The target was a GntR family transcriptional regulator.

Target sequence: MPPAFFSVNPHGGGPLYQQLADQIKRAVAMGALAPGERLPTVKGLAHELKLNPNTVARVYRDLERDGVIATTPGRGSFVRENGAVGEARRMATNVTEIALDNAVREARSLGVTREELDAIARAAVARWYPEEER

Starting binder sequence: SEEEEKKEKKEYYKMLDDLAEKLKKEGKTEEEVKEDDGTLYYSADLDFAVAFDENDEELSFEDLKKFYKKIMSQ

Structure prediction before any mutation:
Amino acid sequence: MPPAFFSVNPHGGGPLYQQLADQIKRAVAMGALAPGERLPTVKGLAHELKLNPNTVARVYRDLERDGVIATTPGRGSFVRENGAVGEARRMATNVTEIALDNAVREARSLGVTREELDAIARAAVARWYPEEER
Amino acid sequence: SEEEEKKEKKEYYKMLDDLAEKLKKEGKTEEEVKEDDGTLYYSADLDFAVAFDENDEELSFEDLKKFYKKIMSQ
């Protein structure tokens, strides 16, 4: 049994279900929970963390909705083969899209032209994504 | 098939939501409903219900259907 040790803080860090969900996603992303690995039972994890079983069950339901795990009722919940990679890419893509959309809307309201915006975006990409790999 | 699995999961979660709504209408804030097929846990704070068998596993689809029929027929 790995010390893939989850803990929640009822006094801070946001809602307990969100804290637990984030920790499971990190464990999946870091490989502490490998693809195909079975997660603890809902009641088992709830008992260990002293949480309401409904809290853990909601976390597992949200993780399944997000493609991180797959649940077969009566048989358990398992890390999806691409759960870590796919979820991380989807989240990163979504965050990036929202941030760029907000930046583009603000630039437009400030009178930045399309051509100026294209140049600004290209320069930003070049600064952080240099073509030189070797 | 993946589509059959998705449809089954939607039905599964809808049954749990229906059970939670029933208990909400009955004014429950916290409830454990025990039947032969399993035990349902409901929390008004979470507006959420989940059901387990004797092995601490979530009920199978078929066992939840039996549980659901018993509760909703009352």

All structures and outcomes described here were computed, and none was tested in the laboratory.

Step 1 made the edit p.Glu58Lys, and in terms of predicted binding it was a setback from the starting sequence, which remained the working design. Binder Glu58, in a loop, had formed a backbone-to-backbone hydrogen bond with target Gly74. With lysine, the binder could not be placed reliably on the target. Lysine has the same backbone groups, so that bond alone did not explain the loss. A positive charge may have been unwelcome on this arginine-rich face of the target.

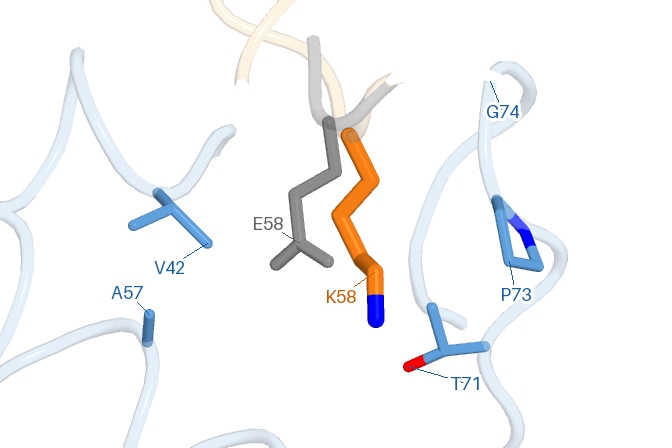
The p.Glu58Lys variant laid onto the earlier pose near target Val42, Pro73 and Gly74, with the old side chain gray, the new one orange and target residues blue. These views use one predicted model apiece and draw its polar contacts as dashes; the discussion ignores those that don't recur across predictions.

Step 2 compared p.Ala49Leu with the working design, and the computed outcome was negative for binding. Binder Ala49, in the third strand, had only grazed target Asn54, and the leucine variant had no dependable pose. So slight a contact explained little, though the larger side chain may have crowded its surroundings.

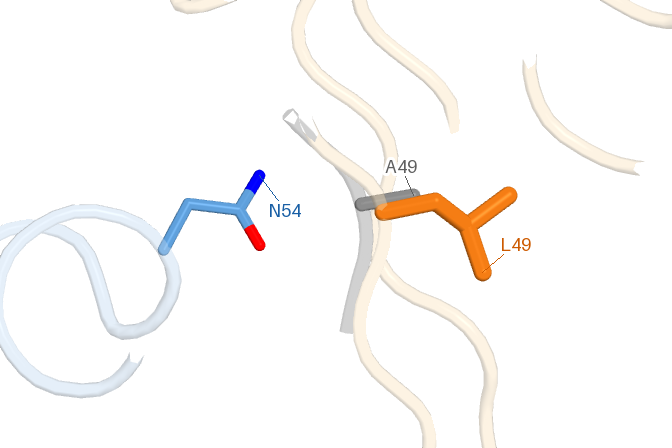
The p.Ala49Leu edit beside target Asn54.

In step 3, with p.Phe52Leu in place, the binder was predicted to bind about the same, and the edit was not kept. Binder Phe52, also in the third strand, had rested against target Val42, Lys43 and Pro53. Leucine retained the first two and lost Pro53. A smaller hydrophobic group apparently covered enough of this patch.

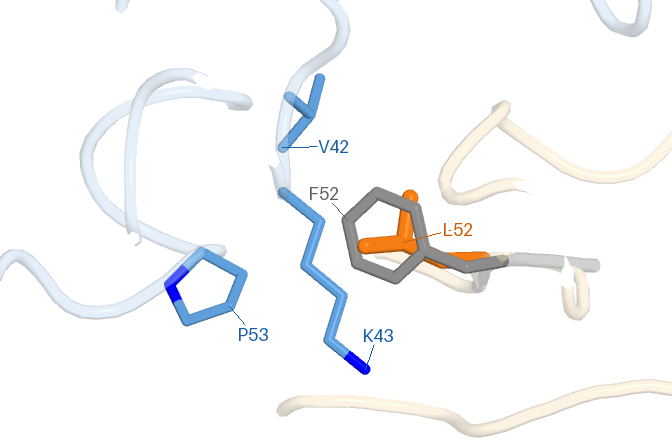
The p.Phe52Leu edit with target Val42, Lys43 and Pro53.

The p.Phe52Tyr variant of step 4 was expected to bind less tightly than the working design. The packing of binder Phe52 against target Val42, Lys43 and Pro53 gave way to an uncertain pose. Since leucine had been tolerated, the likely difficulty was tyrosine's hydroxyl, which adds length and needs a polar partner when buried.

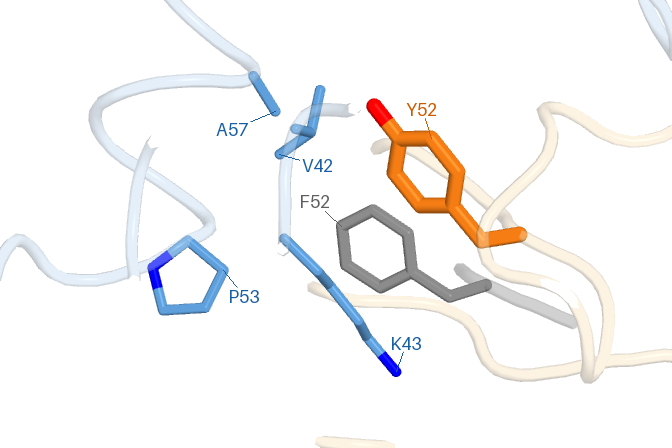
The p.Phe52Tyr edit with target Val42, Lys43, Pro53 and Ala57.

Step 5 introduced p.Asp17Phe, which set predicted binding back. Binder Asp17, in the first helix, had formed a salt bridge with target Arg61, and no convincing complex emerged with phenylalanine. An aromatic ring can stack on arginine, but here it seemed a poor substitute for a small, oppositely charged group.

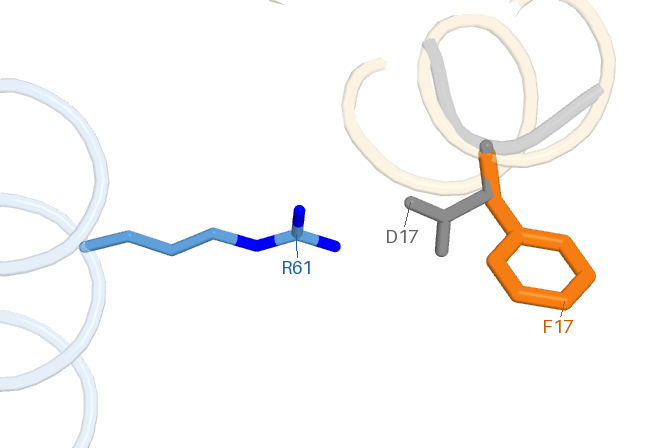
The p.Asp17Phe variant laid onto the earlier pose beside target Arg61.

For p.Tyr12Phe in step 6, the computed effect on binding was unfavorable. Binder Tyr12, in the first helix, had lain against target Pro73, a common pairing of aromatic and proline rings. Phenylalanine preserved the ring, yet the binder's position became doubtful. The hydroxyl appeared to matter, although the contacts did not show why.

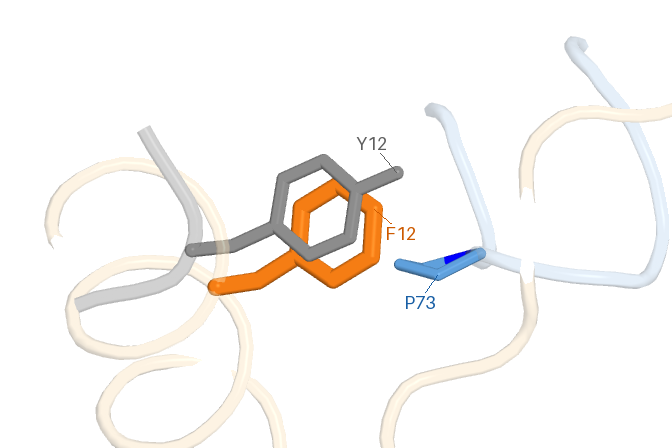
The p.Tyr12Phe edit beside target Pro73.

With p.Glu58Asp in step 7, the binder was predicted to bind worse. The backbone bond from binder Glu58 to target Gly74 could no longer be assessed, because the variant had no trustworthy pose. Aspartate keeps the charge but is one carbon shorter. Taken with the lysine result, this suggested that charge was not the whole story, and that reach or loop shape also counted.

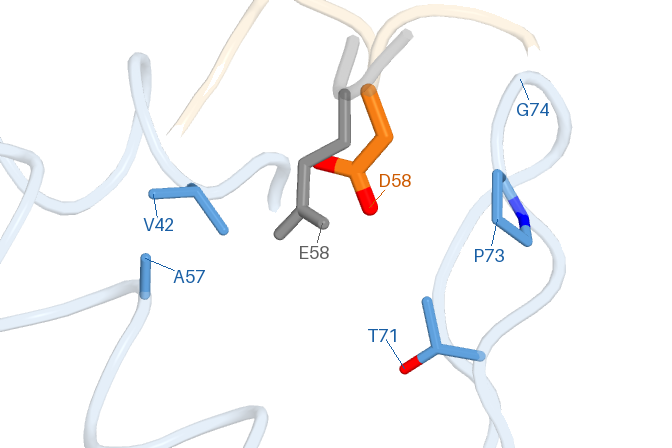
The p.Glu58Asp edit near target Val42, Pro73 and Gly74.

Step 8 gave the p.Asp56Tyr variant, expected to hold the target more weakly than the working design. Binder Asp56, in a loop, had both packed against target Lys43 and formed a salt bridge with it. Tyrosine left the complex poorly defined. As at binder position 17, a bulky neutral ring had replaced an acid paired with a base, and either the lost charge or the added size could have been responsible.

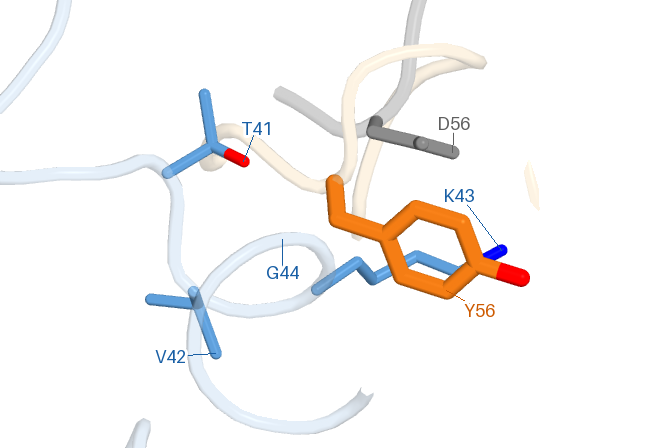
The p.Asp56Tyr variant laid onto the earlier pose near target Thr41, Val42 and Lys43.

In step 9, p.Tyr13Phe was a step backward in predicted binding. Binder Tyr13, in the first helix, had leaned on target Arg61 and hydrogen-bonded to target Glu64. The phenylalanine variant could not be positioned with confidence. Its side chain cannot make that hydrogen bond, which pointed to some role for the hydroxyl without establishing that this particular bond was the reason.

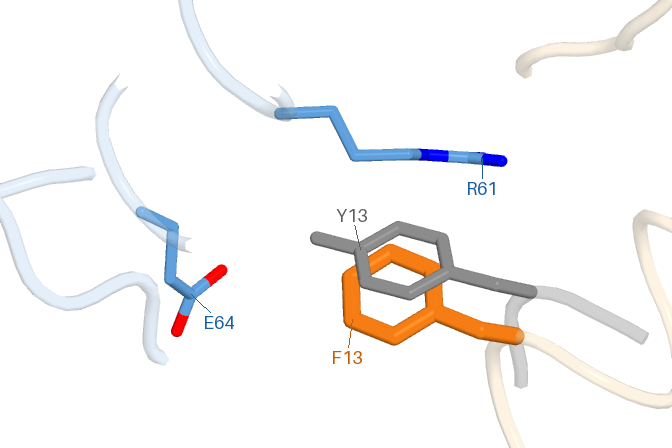
The p.Tyr13Phe edit with target Arg61 and Glu64.

Step 10 set p.Tyr42Phe against the working design, and the computed outcome was flat for binding, so tyrosine stayed. Binder position 42, in the second strand, merely brushed target Asn54 with either residue. Removing a hydroxyl had been costly at binder positions 12 and 13, but this one apparently contributed little.

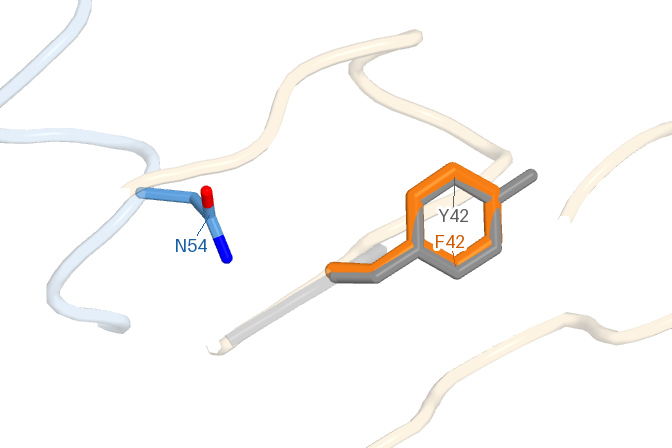
The p.Tyr42Phe edit beside target Asn54.

With p.Ser43Gln in step 11, predicted binding was essentially unchanged, and the edit was not adopted. Binder Ser43, in the second strand, had made only glancing contact with target Asn52 and Asn54. The longer glutamine hydrogen-bonded to Asn52 and packed against Asn54. These contacts may have been offset by the cost of fixing a flexible side chain and stripping water from its amide.

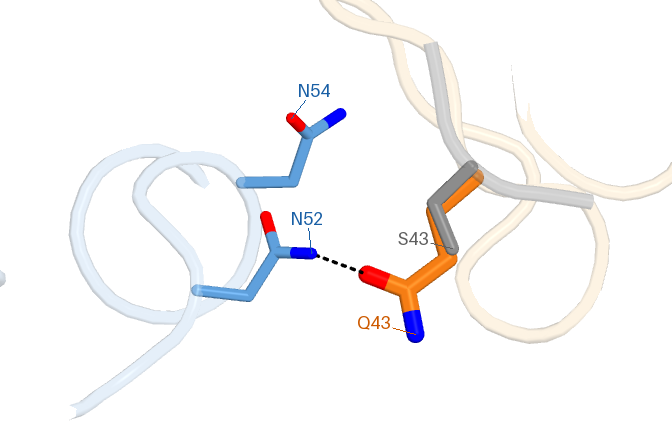
The p.Ser43Gln edit with target Asn52 and Asn54.

The p.Lys9Leu variant of step 12 was expected to bind more tightly, and it became the working design. Binder Lys9, in the first helix, had packed against target Glu64, formed a salt bridge with it, and hydrogen-bonded to the backbone of target Thr71. Leucine gave up both polar interactions, still lay against Glu64, and gained contact with target Pro73. Binder Tyr13 also lost its hydrogen bond to Glu64. Nonpolar packing beside the proline seemed to outweigh all this, perhaps because leucine is much easier to bury than a charged amine.

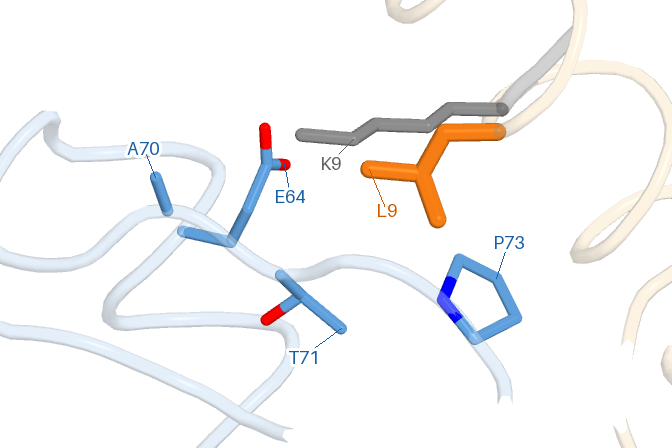
The p.Lys9Leu edit with target Glu64, Thr71 and Pro73.

Step 13 repeated p.Tyr13Phe, now alongside binder Leu9, and in terms of predicted binding it fell behind the working design. Both tyrosine and phenylalanine packed against target Arg61, so the contacts did not account for the difference. The hydrogen bond to target Glu64 was already absent, which meant that the preference for tyrosine could not rest on that bond alone.

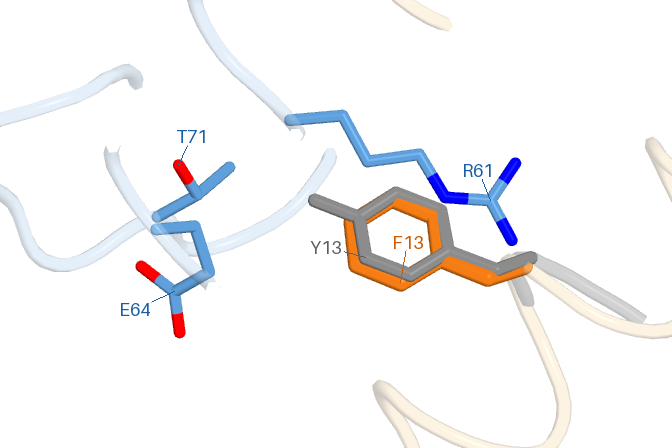
The p.Tyr13Phe edit with target Arg61, Glu64 and Thr71.

Step 14 tested p.Tyr12Met, and the computed outcome was strongly negative for binding. Binder Tyr12 had still been resting on target Pro73, whereas methionine yielded no reliable arrangement of the two proteins. With phenylalanine also having fallen short, the site appeared to need more than a hydrophobic group, favoring tyrosine's ring and hydroxyl together.

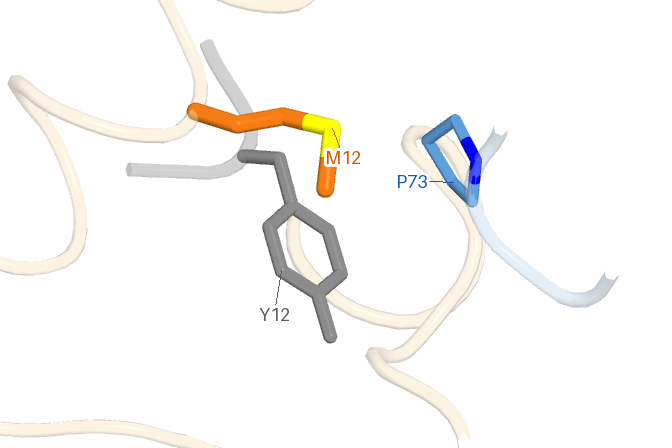
The p.Tyr12Met edit beside target Pro73.

With p.Glu58Ala in step 15, the binder was predicted to bind far worse. In the working design, binder Glu58 now packed against target Val42 as well as bonding through its backbone to target Gly74. With alanine the pose was uncertain. Lysine had changed the charge, aspartate the length and alanine both, so glutamate's combination of the two may have helped seat this loop.

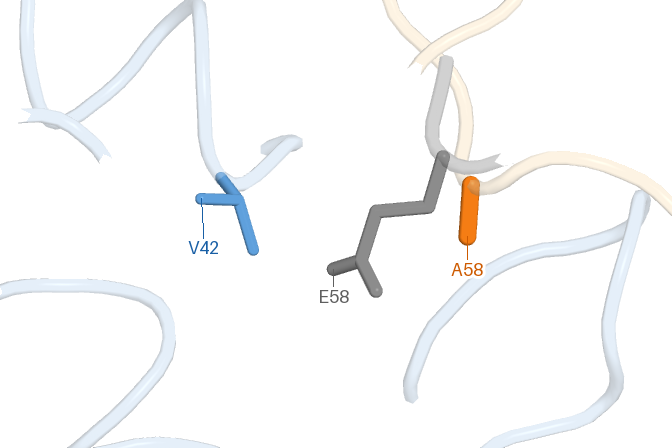
The p.Glu58Ala edit beside target Val42.

The p.Leu46Met variant of step 16 was expected to bind about as well as the working design, which kept its leucine. Binder Leu46, in a loop, had lain against target Asn54 and Thr55. Methionine retained Asn54 and exchanged Thr55 for target Arg58. The two hydrophobic side chains, similar in size, seemed to offer comparable packing.

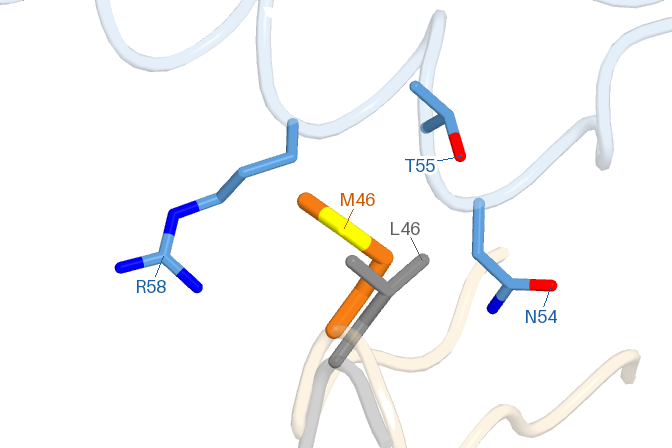
The p.Leu46Met edit with target Asn54, Thr55 and Arg58.

In step 17, p.Glu57Met improved predicted binding over the working design and was carried forward. Binder Glu57, in a loop, had formed a salt bridge with target Arg38. Methionine instead packed against target Thr41 and Arg75. Salt bridges exposed to water often contribute little, and a flexible nonpolar chain may have gained more by settling against threonine and the hydrocarbon part of arginine.

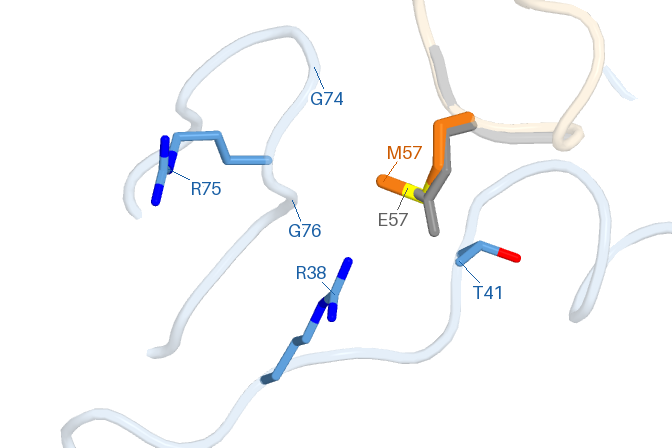
The p.Glu57Met edit with target Arg38, Thr41 and Arg75.

Step 18 compared p.Phe48Asn with the working design; the computed outcome was positive for binding, and the edit was kept. Binder Phe48, in the third strand, had hydrogen-bonded through its backbone to target Asn54 and packed against target Asn54, Ala57, Arg58 and Arg61. Asparagine retained the backbone bond and the packing on Asn54, lost the other packing, and added hydrogen bonds to both the backbone and side chain of Asn54. A small amide that can donate and accept hydrogen bonds apparently suited this polar spot better than a broad ring.

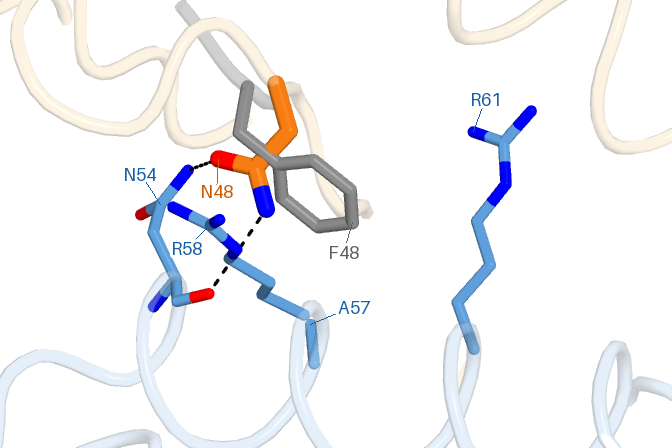
The p.Phe48Asn edit with target Asn54, Ala57, Arg58 and Arg61.

The best design overall combined p.Lys9Leu, p.Glu57Met and p.Phe48Asn. It was predicted to bind far better than the starting design, with a confidently modelled interface. In this complex, binder Met57 still packed against target Thr41 but no longer against Arg75.

Final binder sequence: SEEEEKKELKEYYKMLDDLAEKLKKEGKTEEEVKEDDGTLYYSADLDNAVAFDENDMELSFEDLKKFYKKIMSQ

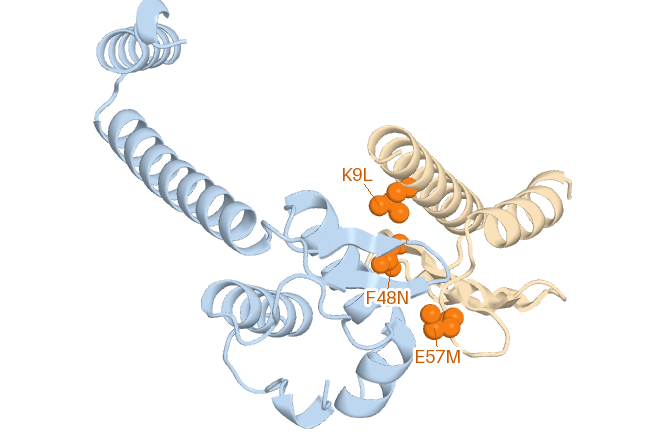
The whole final complex, with the target pale blue, the binder pale orange and the side chains that differ from the start shown as orange spheres.

For this target, the predictions favored a first helix in the binder carrying nonpolar Leu9 against target Glu64 and Pro73, Tyr12 against target Pro73, and Tyr13 and acidic Asp17 against target Arg61. Around target Asn54, they favored a small amide at binder position 48, with backbone hydrogen bonds from binder Asn48 and Tyr41 and packing from binder Val50. Tyr41, which also engaged target Lys43, and Val50 were never varied, so their requirements remained unknown. Binder positions 46 and 52 each accepted a second hydrophobic residue, and the edits at binder positions 42 and 43 made little difference.

In the binder loop spanning positions 56 to 58, the predictions favored aspartate paired with target Lys43, then methionine against target Thr41, then glutamate beside target Val42 and Gly74. They disfavored replacing binder Tyr12, Tyr13 or Glu58 even with close relatives, putting aromatic rings in place of binder Asp17 or Asp56, enlarging binder Ala49 to leucine, and adding a hydroxyl to binder Phe52. Salt bridges had to be judged individually: the two exchanged for aromatic rings were better left alone, while those at binder positions 9 and 57 gave way to nonpolar packing with a gain in predicted binding.